# Side-chain preferences of a minibinder against a DUF4240 protein

The target is a DUF4240 domain-containing protein from Odoribacteraceae. The site spans helices and loops that present hydrophobic and acidic side chains.

Target sequence: MNKDLFWQIIEQAGISKGNSIGEGIRLIQGTLEQYSVEDIVKFQILFDAYKEAADYGLIMGLASILMGCTSYDECVDVFDYFLDVIVFYGKECYLKTLEDPDSFVEVLTAEEQEEYDVEALNCLANAPFVTKCPEREFRGKYESLILNDLEKRQLLKEIVYSPHISKNWDEVDELEDVLPRLFQVIDGEE

Starting minibinder, 65 residues: MSKKVRAFITLLLAAWEIDLAEIQRNGHPDYSPEDIAEMARRAEAFREYLETGVSPREQRRRRAA

Structure prediction before any mutation:
Amino acid sequence: MNKDLFWQIIEQAGISKGNSIGEGIRLIQGTLEQYSVEDIVKFQILFDAYKEAADYGLIMGLASILMGCTSYDECVDVFDYFLDVIVFYGKECYLKTLEDPDSFVEVLTAEEQEEYDVEALNCLANAPFVTKCPEREFRGKYESLILNDLEKRQLLKEIVYSPHISKNWDEVDELEDVLPRLFQVIDGEE
Amino acid sequence: MSKKVRAFITLLLAAWEIDLAEIQRNGHPDYSPEDIAEMARRAEAFREYLETGVSPREQRRRRAA
């Protein structure tokens, strides 16, 4: 399991092509069932590493504005699911969102995702793992296969962050200068 | 609310509501009953946004007027 195969598995689920996230999750899980236990666990490690690399103040701001929040801590319950969605939309969308979070409005122009069959998003590898191995072994295998610092740097080297990515903010209105397109979409809707 | 924003909020809230229902049924070692009540209030605010099309941000502006 490497980053190229990881993104191939994500992108073959077709979420960026109009599949629902629930359908995409089922396709990813079905694909992973054909892999070894170690590859299934490594897939989850890469997924989690990409989510962690997106966990910045401006990305919380992006999520908060989309969810109609006013203050920093109102979106905390759903933020982890927002990070899942950024990864599910594929490598191009993931990299572009981190480089220019305001461009996420272009993802919102996809009009064909009105039906949602949503499963718990944090358990991608769990279902395929338990077809091959007792669930209680997952954590130990995950911990034994976790990336070292060099491996993590090589995984994430393509990311070019917005200069504002780590911006501190308390209220979403502070973000209008750096996310003007997103605010125009939210405020311009009647 | 745009169809796209509605779809996005529906997705994230539906995912969270599955986990919240489990927490409410069984408790969670990291969360007090007060924490769980606050989580439920935040989820209800998002649900109200979906139903009315009026965000908590806009509701606060209207109450202040």

All structures and effects on binding are computational judgments of a modelled interface, not measurements. Each trial mutates the working design, the best binder so far, and is compared with it.

## Trial 1

Ile9→Met and Tyr49→Met alter two binder contacts with target Met67, while Arg57→Phe and Arg60→Leu replace arginines paired with target Asp173, Asp187 and Glu74. Predicted affinity is far lower, and no reliable binding pose emerges. The loss of these salt bridges is a plausible cause.

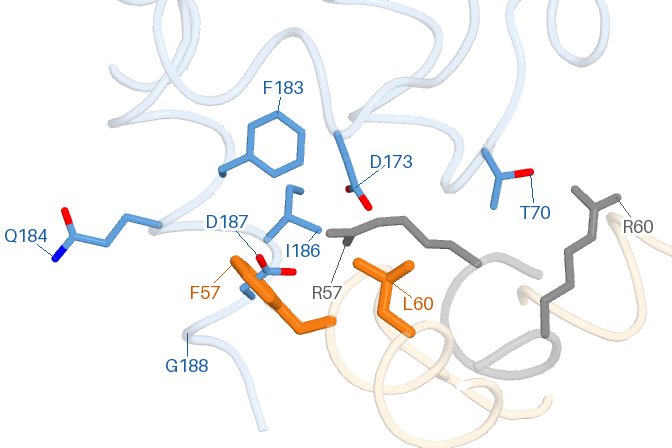
Arg57→Phe and Arg60→Leu overlaid on the earlier pose, with old side chains gray, new ones orange and target residues, including Asp173 and Asp187, blue. In every panel, a dashed line is a polar contact in that particular model; the text counts only contacts that most of the models share.

## Trial 2

Lys3→Leu replaces the partner of target Glu114, and Leu11→Val shortens a residue against target Ile21. Phe46→Ile and Tyr49→Asp replace rings lying on target Met67. The variant is predicted to bind far worse and cannot be placed confidently. Smaller side chains and a new carboxylate may cover this hydrophobic surface poorly.

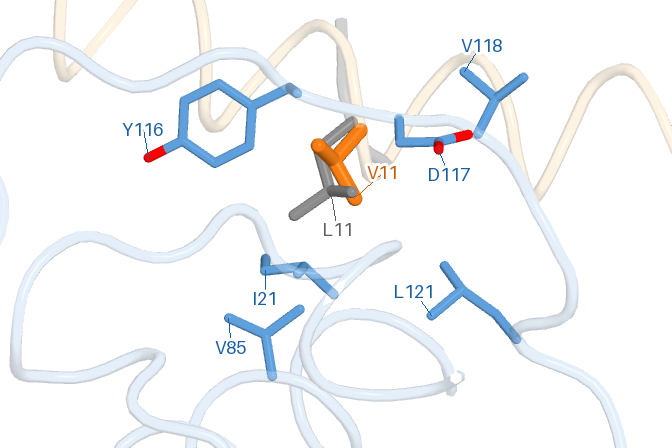
Leu11→Val near target Ile21 and Tyr116.

## Trial 3

Ile9→Val trims a residue touching target Met67, and Trp16→Phe shrinks a ring against target Asp77, Val78 and Tyr81. The pair is predicted to be tolerated, with essentially unchanged binding, and is not adopted. Val9 keeps its contact. Phe16 loses target Tyr81, but binder Leu12 gains target Val78, perhaps compensating.

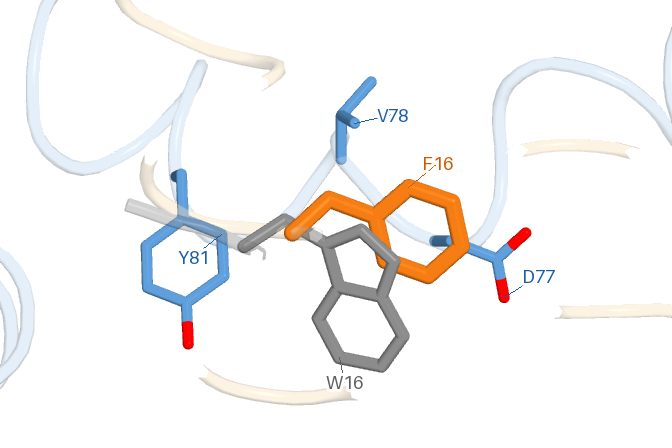
Trp16→Phe beside target Asp77, Val78 and Tyr81.

## Trial 4

In the first helix, Lys4→Asp and Phe8→Thr change residues against target Leu108, while Ala7→Phe and Leu11→Phe enlarge two against target Tyr116. Together they are predicted to be severely damaging. Without a dependable pose, crowding and lost hydrophobic packing remain only possible explanations.

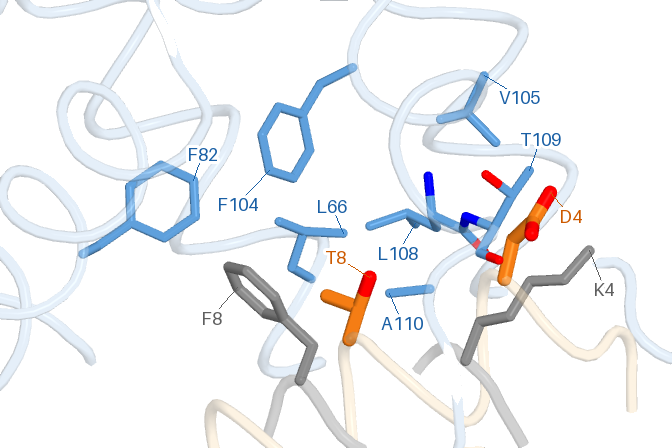
Lys4→Asp and Phe8→Thr near target Phe104 and Leu108.

## Trial 5

Leu11→Met and Phe46→Met change residues touching target Ile21 and Met67, respectively, while Arg57→Lys and Arg60→Trp replace the third helix's salt-bridging arginines. Predicted affinity is lower. Met11 reaches additional target residues, but Met46 retains only target Val78, and neither Lys57 nor Trp60 forms a salt bridge. Positive charge alone may be insufficient at position 57.

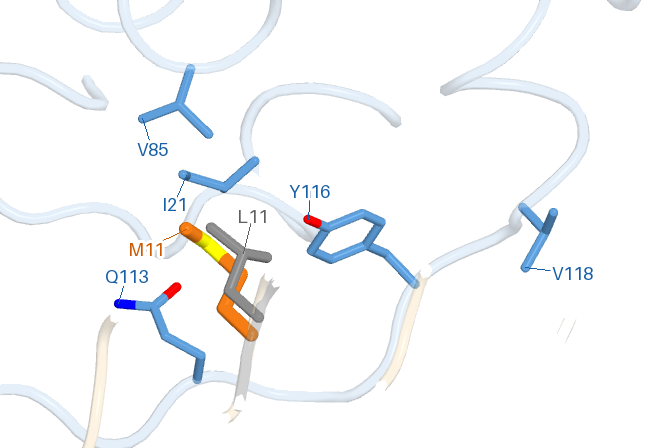
Leu11→Met among target Ile21, Val85, Gln113 and Tyr116.

## Trial 6

Phe8→Ile replaces a ring lodged among target Leu66, Phe82, Phe104 and Leu108, and Ser55→Thr alters a loop residue on target Gly68. Ile9→Val and Trp16→Phe recur, beside target Met67 and Val78, respectively. This variant is predicted to bind better and becomes the working design.

Ile8 keeps target Leu66 and Phe104, and Thr55 stays on target Gly68. Binder Ser2 exchanges its hydrogen bond to target Glu189 for one to the backbone of target Leu108, which binder Val5 now touches. Since the recurring pair is neutral in trial 3, the gain probably involves Ile8, Thr55 or both. A smaller residue at position 8 may let the helix settle differently.

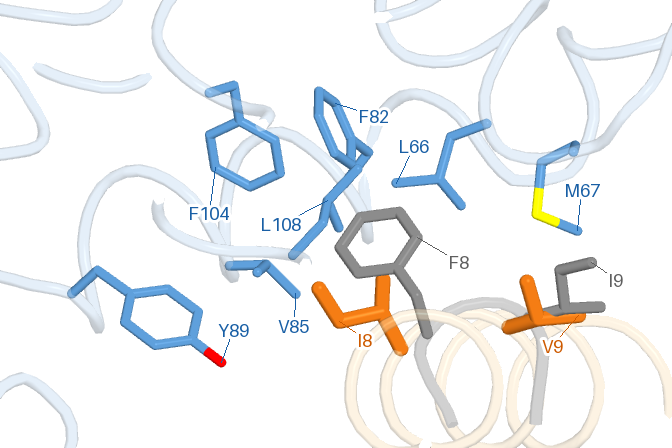
Phe8→Ile and Ile9→Val near target Leu66, Met67 and Phe104.

## Trial 7

Ile8→Leu, Val9→Thr and Ala14→Met alter contacts with target Phe104, Met67 and Val118, respectively, and Arg42→Asp reverses a charge paired with target Asp77. Predicted affinity is much lower. The first three positions still contact the target, but Asp42 now sits close to that carboxylate, so repulsion probably contributes.

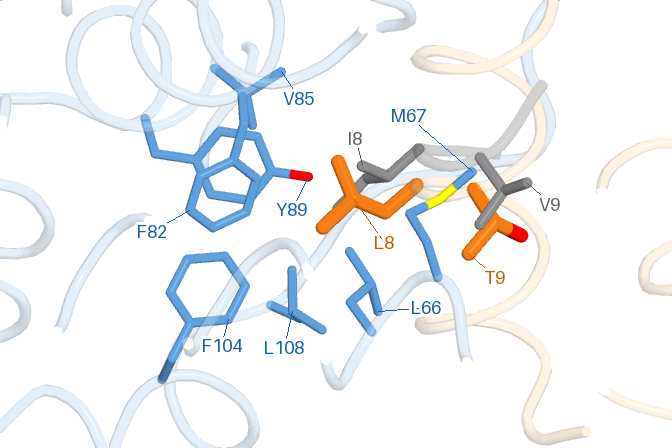
Ile8→Leu and Val9→Thr near target Leu66, Met67 and Val85.

## Trial 8

Lys4→Met replaces a residue now salt-bridged to target Glu112, and Leu12→Tyr enlarges one set among target Met67, Val78, Tyr81 and Phe82. The pair is predicted to bind far worse. The binder shifts, with Met4 moving to target Tyr89 and Tyr12 losing target Met67 and Phe82. Tyrosine may be too bulky for the leucine's place.

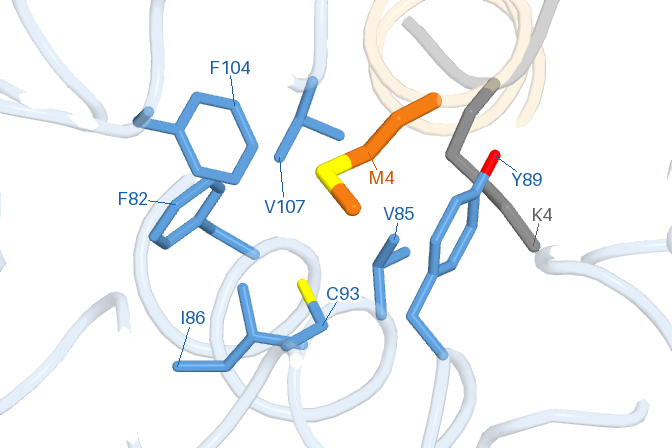
Lys4→Met near target Val85, Tyr89 and Phe104, with the old binder overlaid on the new pose.

## Trial 9

Phe46→Trp enlarges a second-helix ring against target Met67 and Cys69, and Arg60→Lys replaces a partner of target Thr70 and Glu74. The mutations are predicted to be advantageous, and both are carried forward.

Trp46 lies against target Met67 and Val78 and hydrogen-bonds to the backbone of the former, while Lys60 preserves the salt bridge to target Glu74. The indole supplies a donor that phenylalanine lacks, a plausible benefit, although neither mutation is tested alone.

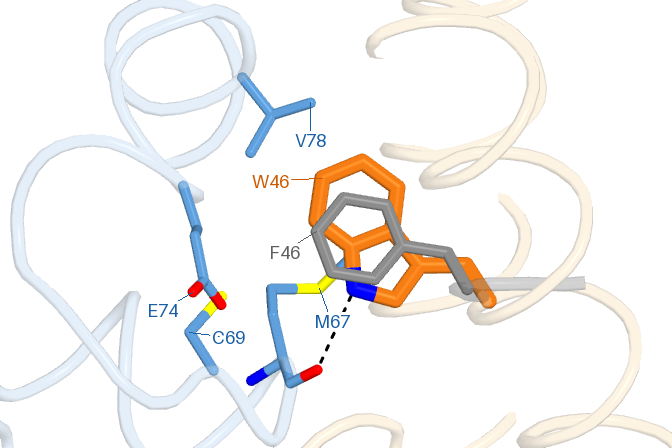
Phe46→Trp beside target Met67, Cys69 and Val78.

## Trial 10

Lys4→Trp changes a residue against target Leu108, and Tyr31→Arg a loop residue that only grazes target Asp77. The variant is predicted to bind worse. Trp4 nevertheless gains hydrophobic contacts, and Arg31 forms a salt bridge with target Asp77. Binder Ser2 and Val5 lose their hold on target Leu108, which may outweigh these additions.

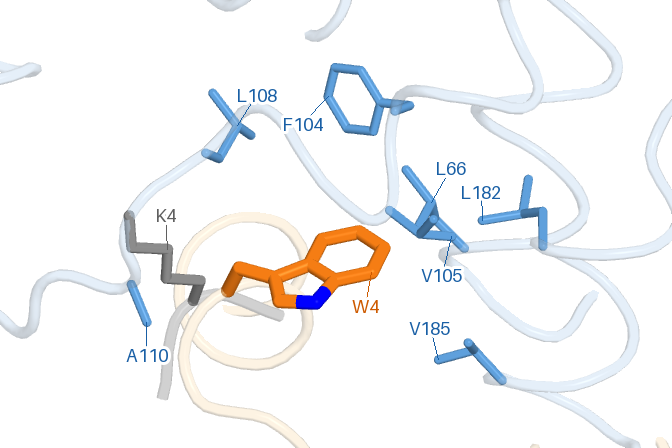
Lys4→Trp near target Leu66, Phe104, Val105 and Leu108.

## Trial 11

Lys4→Ile, beside target Leu108, accompanies Ile8→Tyr, among target Leu66, Val85 and Phe104. A large fall in predicted affinity follows. Tyr8 trades target Leu66 for Leu108, binder Ser2 loses its hydrogen bond, and binder Leu11 leaves target Ile21 and Leu121. The larger, hydroxyl-bearing ring may disturb packing along the helix.

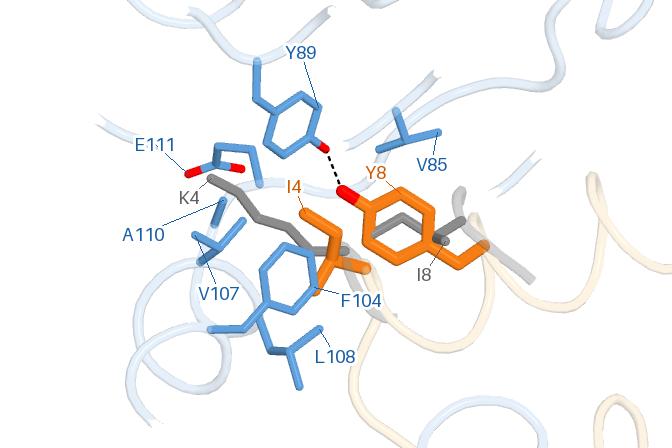
Ile8→Tyr and Lys4→Ile near target Val85, Phe104 and Leu108.

## Trial 12

Leu11→Met changes a residue against target Ile21 and Leu121. Tyr49→Leu replaces one that covers target Met67 and hydrogen-bonds to the backbone of target Leu66. The combination is predicted to be damaging. Met11 broadens its contacts, but Leu49 loses the hydrogen bond and scarcely reaches target Met67, which seems the likelier cost.

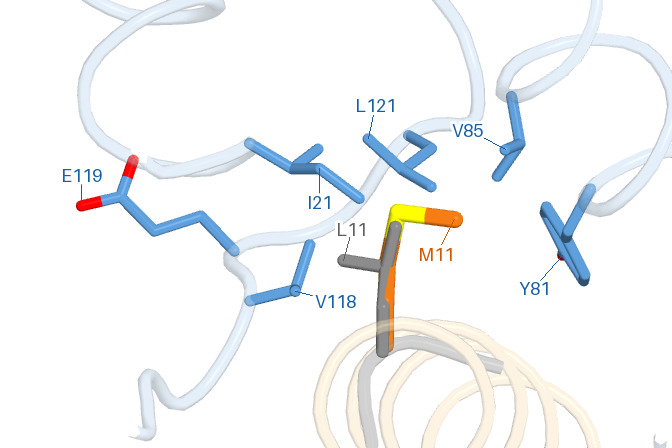
Leu11→Met among target Ile21, Val85, Val118 and Leu121.

## Trial 13

Ala7→His and Val9→Met enlarge residues touching target Tyr116 and Met67, respectively. Predicted affinity is lower. Both contacts persist and His7 adds a hydrogen bond to the backbone of target Ile21, while binder Leu11 loses target Leu121. These changes do not clearly explain the result.

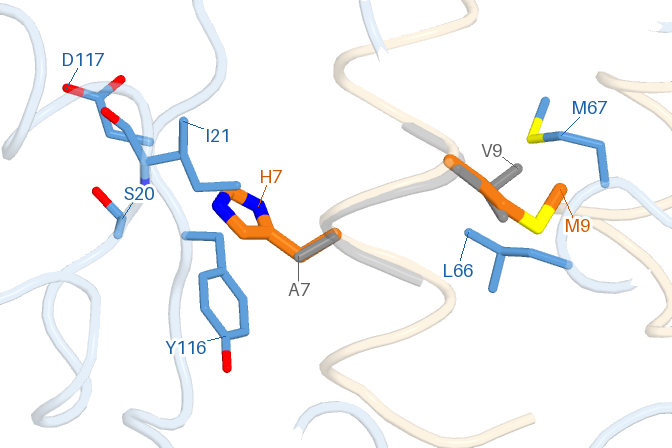
Ala7→His and Val9→Met near target Ile21, Met67 and Tyr116.

## Trial 14

Phe16→Arg replaces a ring against target Asp77 and Val78, and Arg57→Asp reverses the charge facing target Asp173 and Asp187. The variant is predicted to bind much worse. In a shifted pose, Arg16 pairs with target Asp77, but position 57 loses its salt bridges. A carboxylate probably suits that acidic patch poorly.

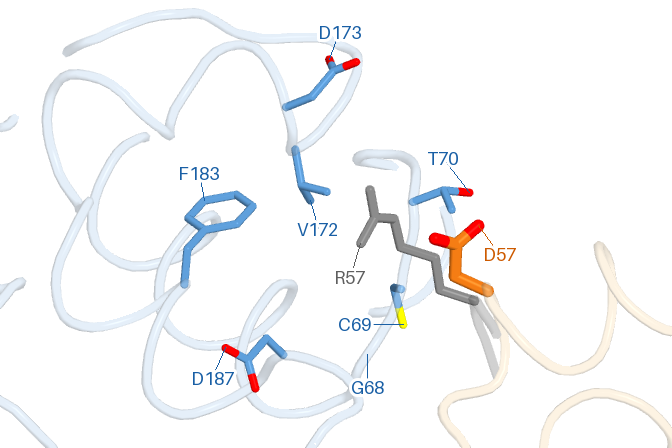
Arg57→Asp near target Thr70, Asp173 and Asp187.

## Trial 15

Lys3→Ser changes a residue skimming the target loop around Glu114, and Lys4→Arg one against target Leu108. Leu12→Gln and Tyr49→Ser replace side chains covering target Met67. The set is predicted to be highly damaging and yields no trustworthy complex. The polar replacements plausibly strip away central hydrophobic packing.

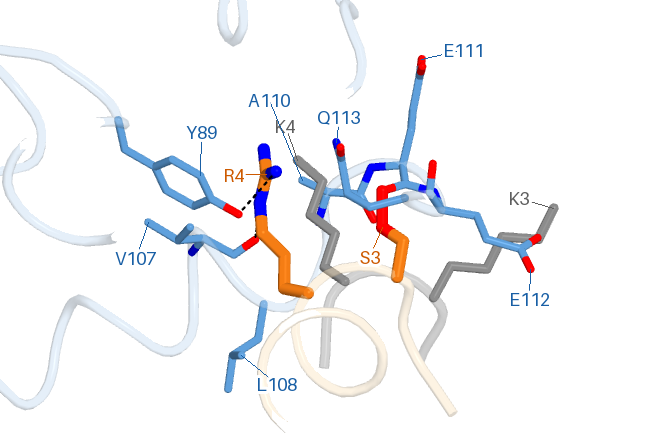
Lys4→Arg and Lys3→Ser near target Leu108 and Glu112.

## Trial 16

Lys4→Ile, beside target Leu108, is combined with Leu12→Tyr, among target Met67, Tyr81 and Phe82. Predicted affinity is far lower. The binder shifts, Tyr12 loses target Met67 and Phe82, and binder Arg42 no longer pairs with target Asp77. The resemblance to trial 8 suggests that tyrosine fits poorly, although both trials also replace Lys4.

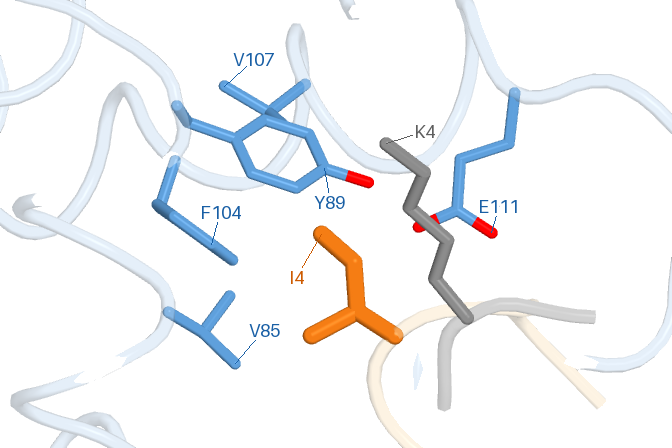
Lys4→Ile near target Tyr89, with the old binder overlaid on the new pose.

## The final design and what the target favors

The best design comes from trial 9 and is predicted to bind far better than the start. It carries Phe8→Ile, Ile9→Val, Trp16→Phe, Phe46→Trp, Ser55→Thr and Arg60→Lys.

Final sequence: MSKKVRAIVTLLLAAFEIDLAEIQRNGHPDYSPEDIAEMARRAEAWREYLETGVTPREQKRRRAA

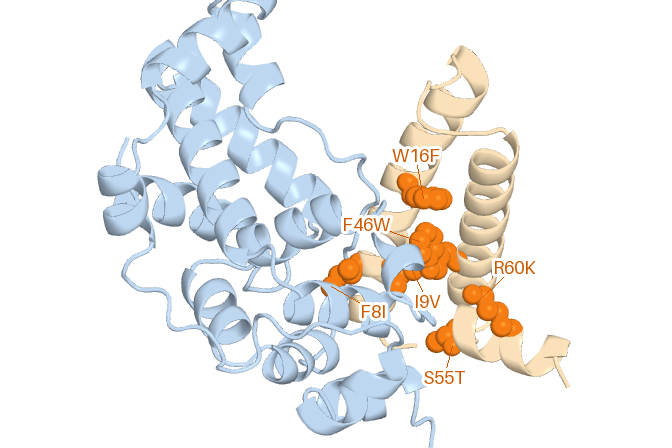
The final complex, with the target pale blue, the binder pale orange and side chains that differ from the start as orange spheres.

The predictions favor moderately sized hydrophobic side chains along the binder's first helix: Ile8 against target Phe104, Val9 and Leu12 against target Met67, and Leu11 against target Ile21. Phenylalanine suffices at position 16. In the second helix, they favor aromatics that also donate hydrogen bonds, with Trp46 and Tyr49 engaging the target backbone at Met67 and Leu66. The acidic patches suit basic residues: Arg42 for target Asp77, Arg57 for target Asp173 and Asp187, and Lys60 for target Glu74.

Because the mutations come in groups, individual penalties are inferred. The predictions disfavor acids at binder positions 42 and 57, tyrosine at 8 or 12, bulky residues at 7, and the tested replacements of Lys4 and Tyr49. They also give little reward for new contacts gained at the expense of existing ones.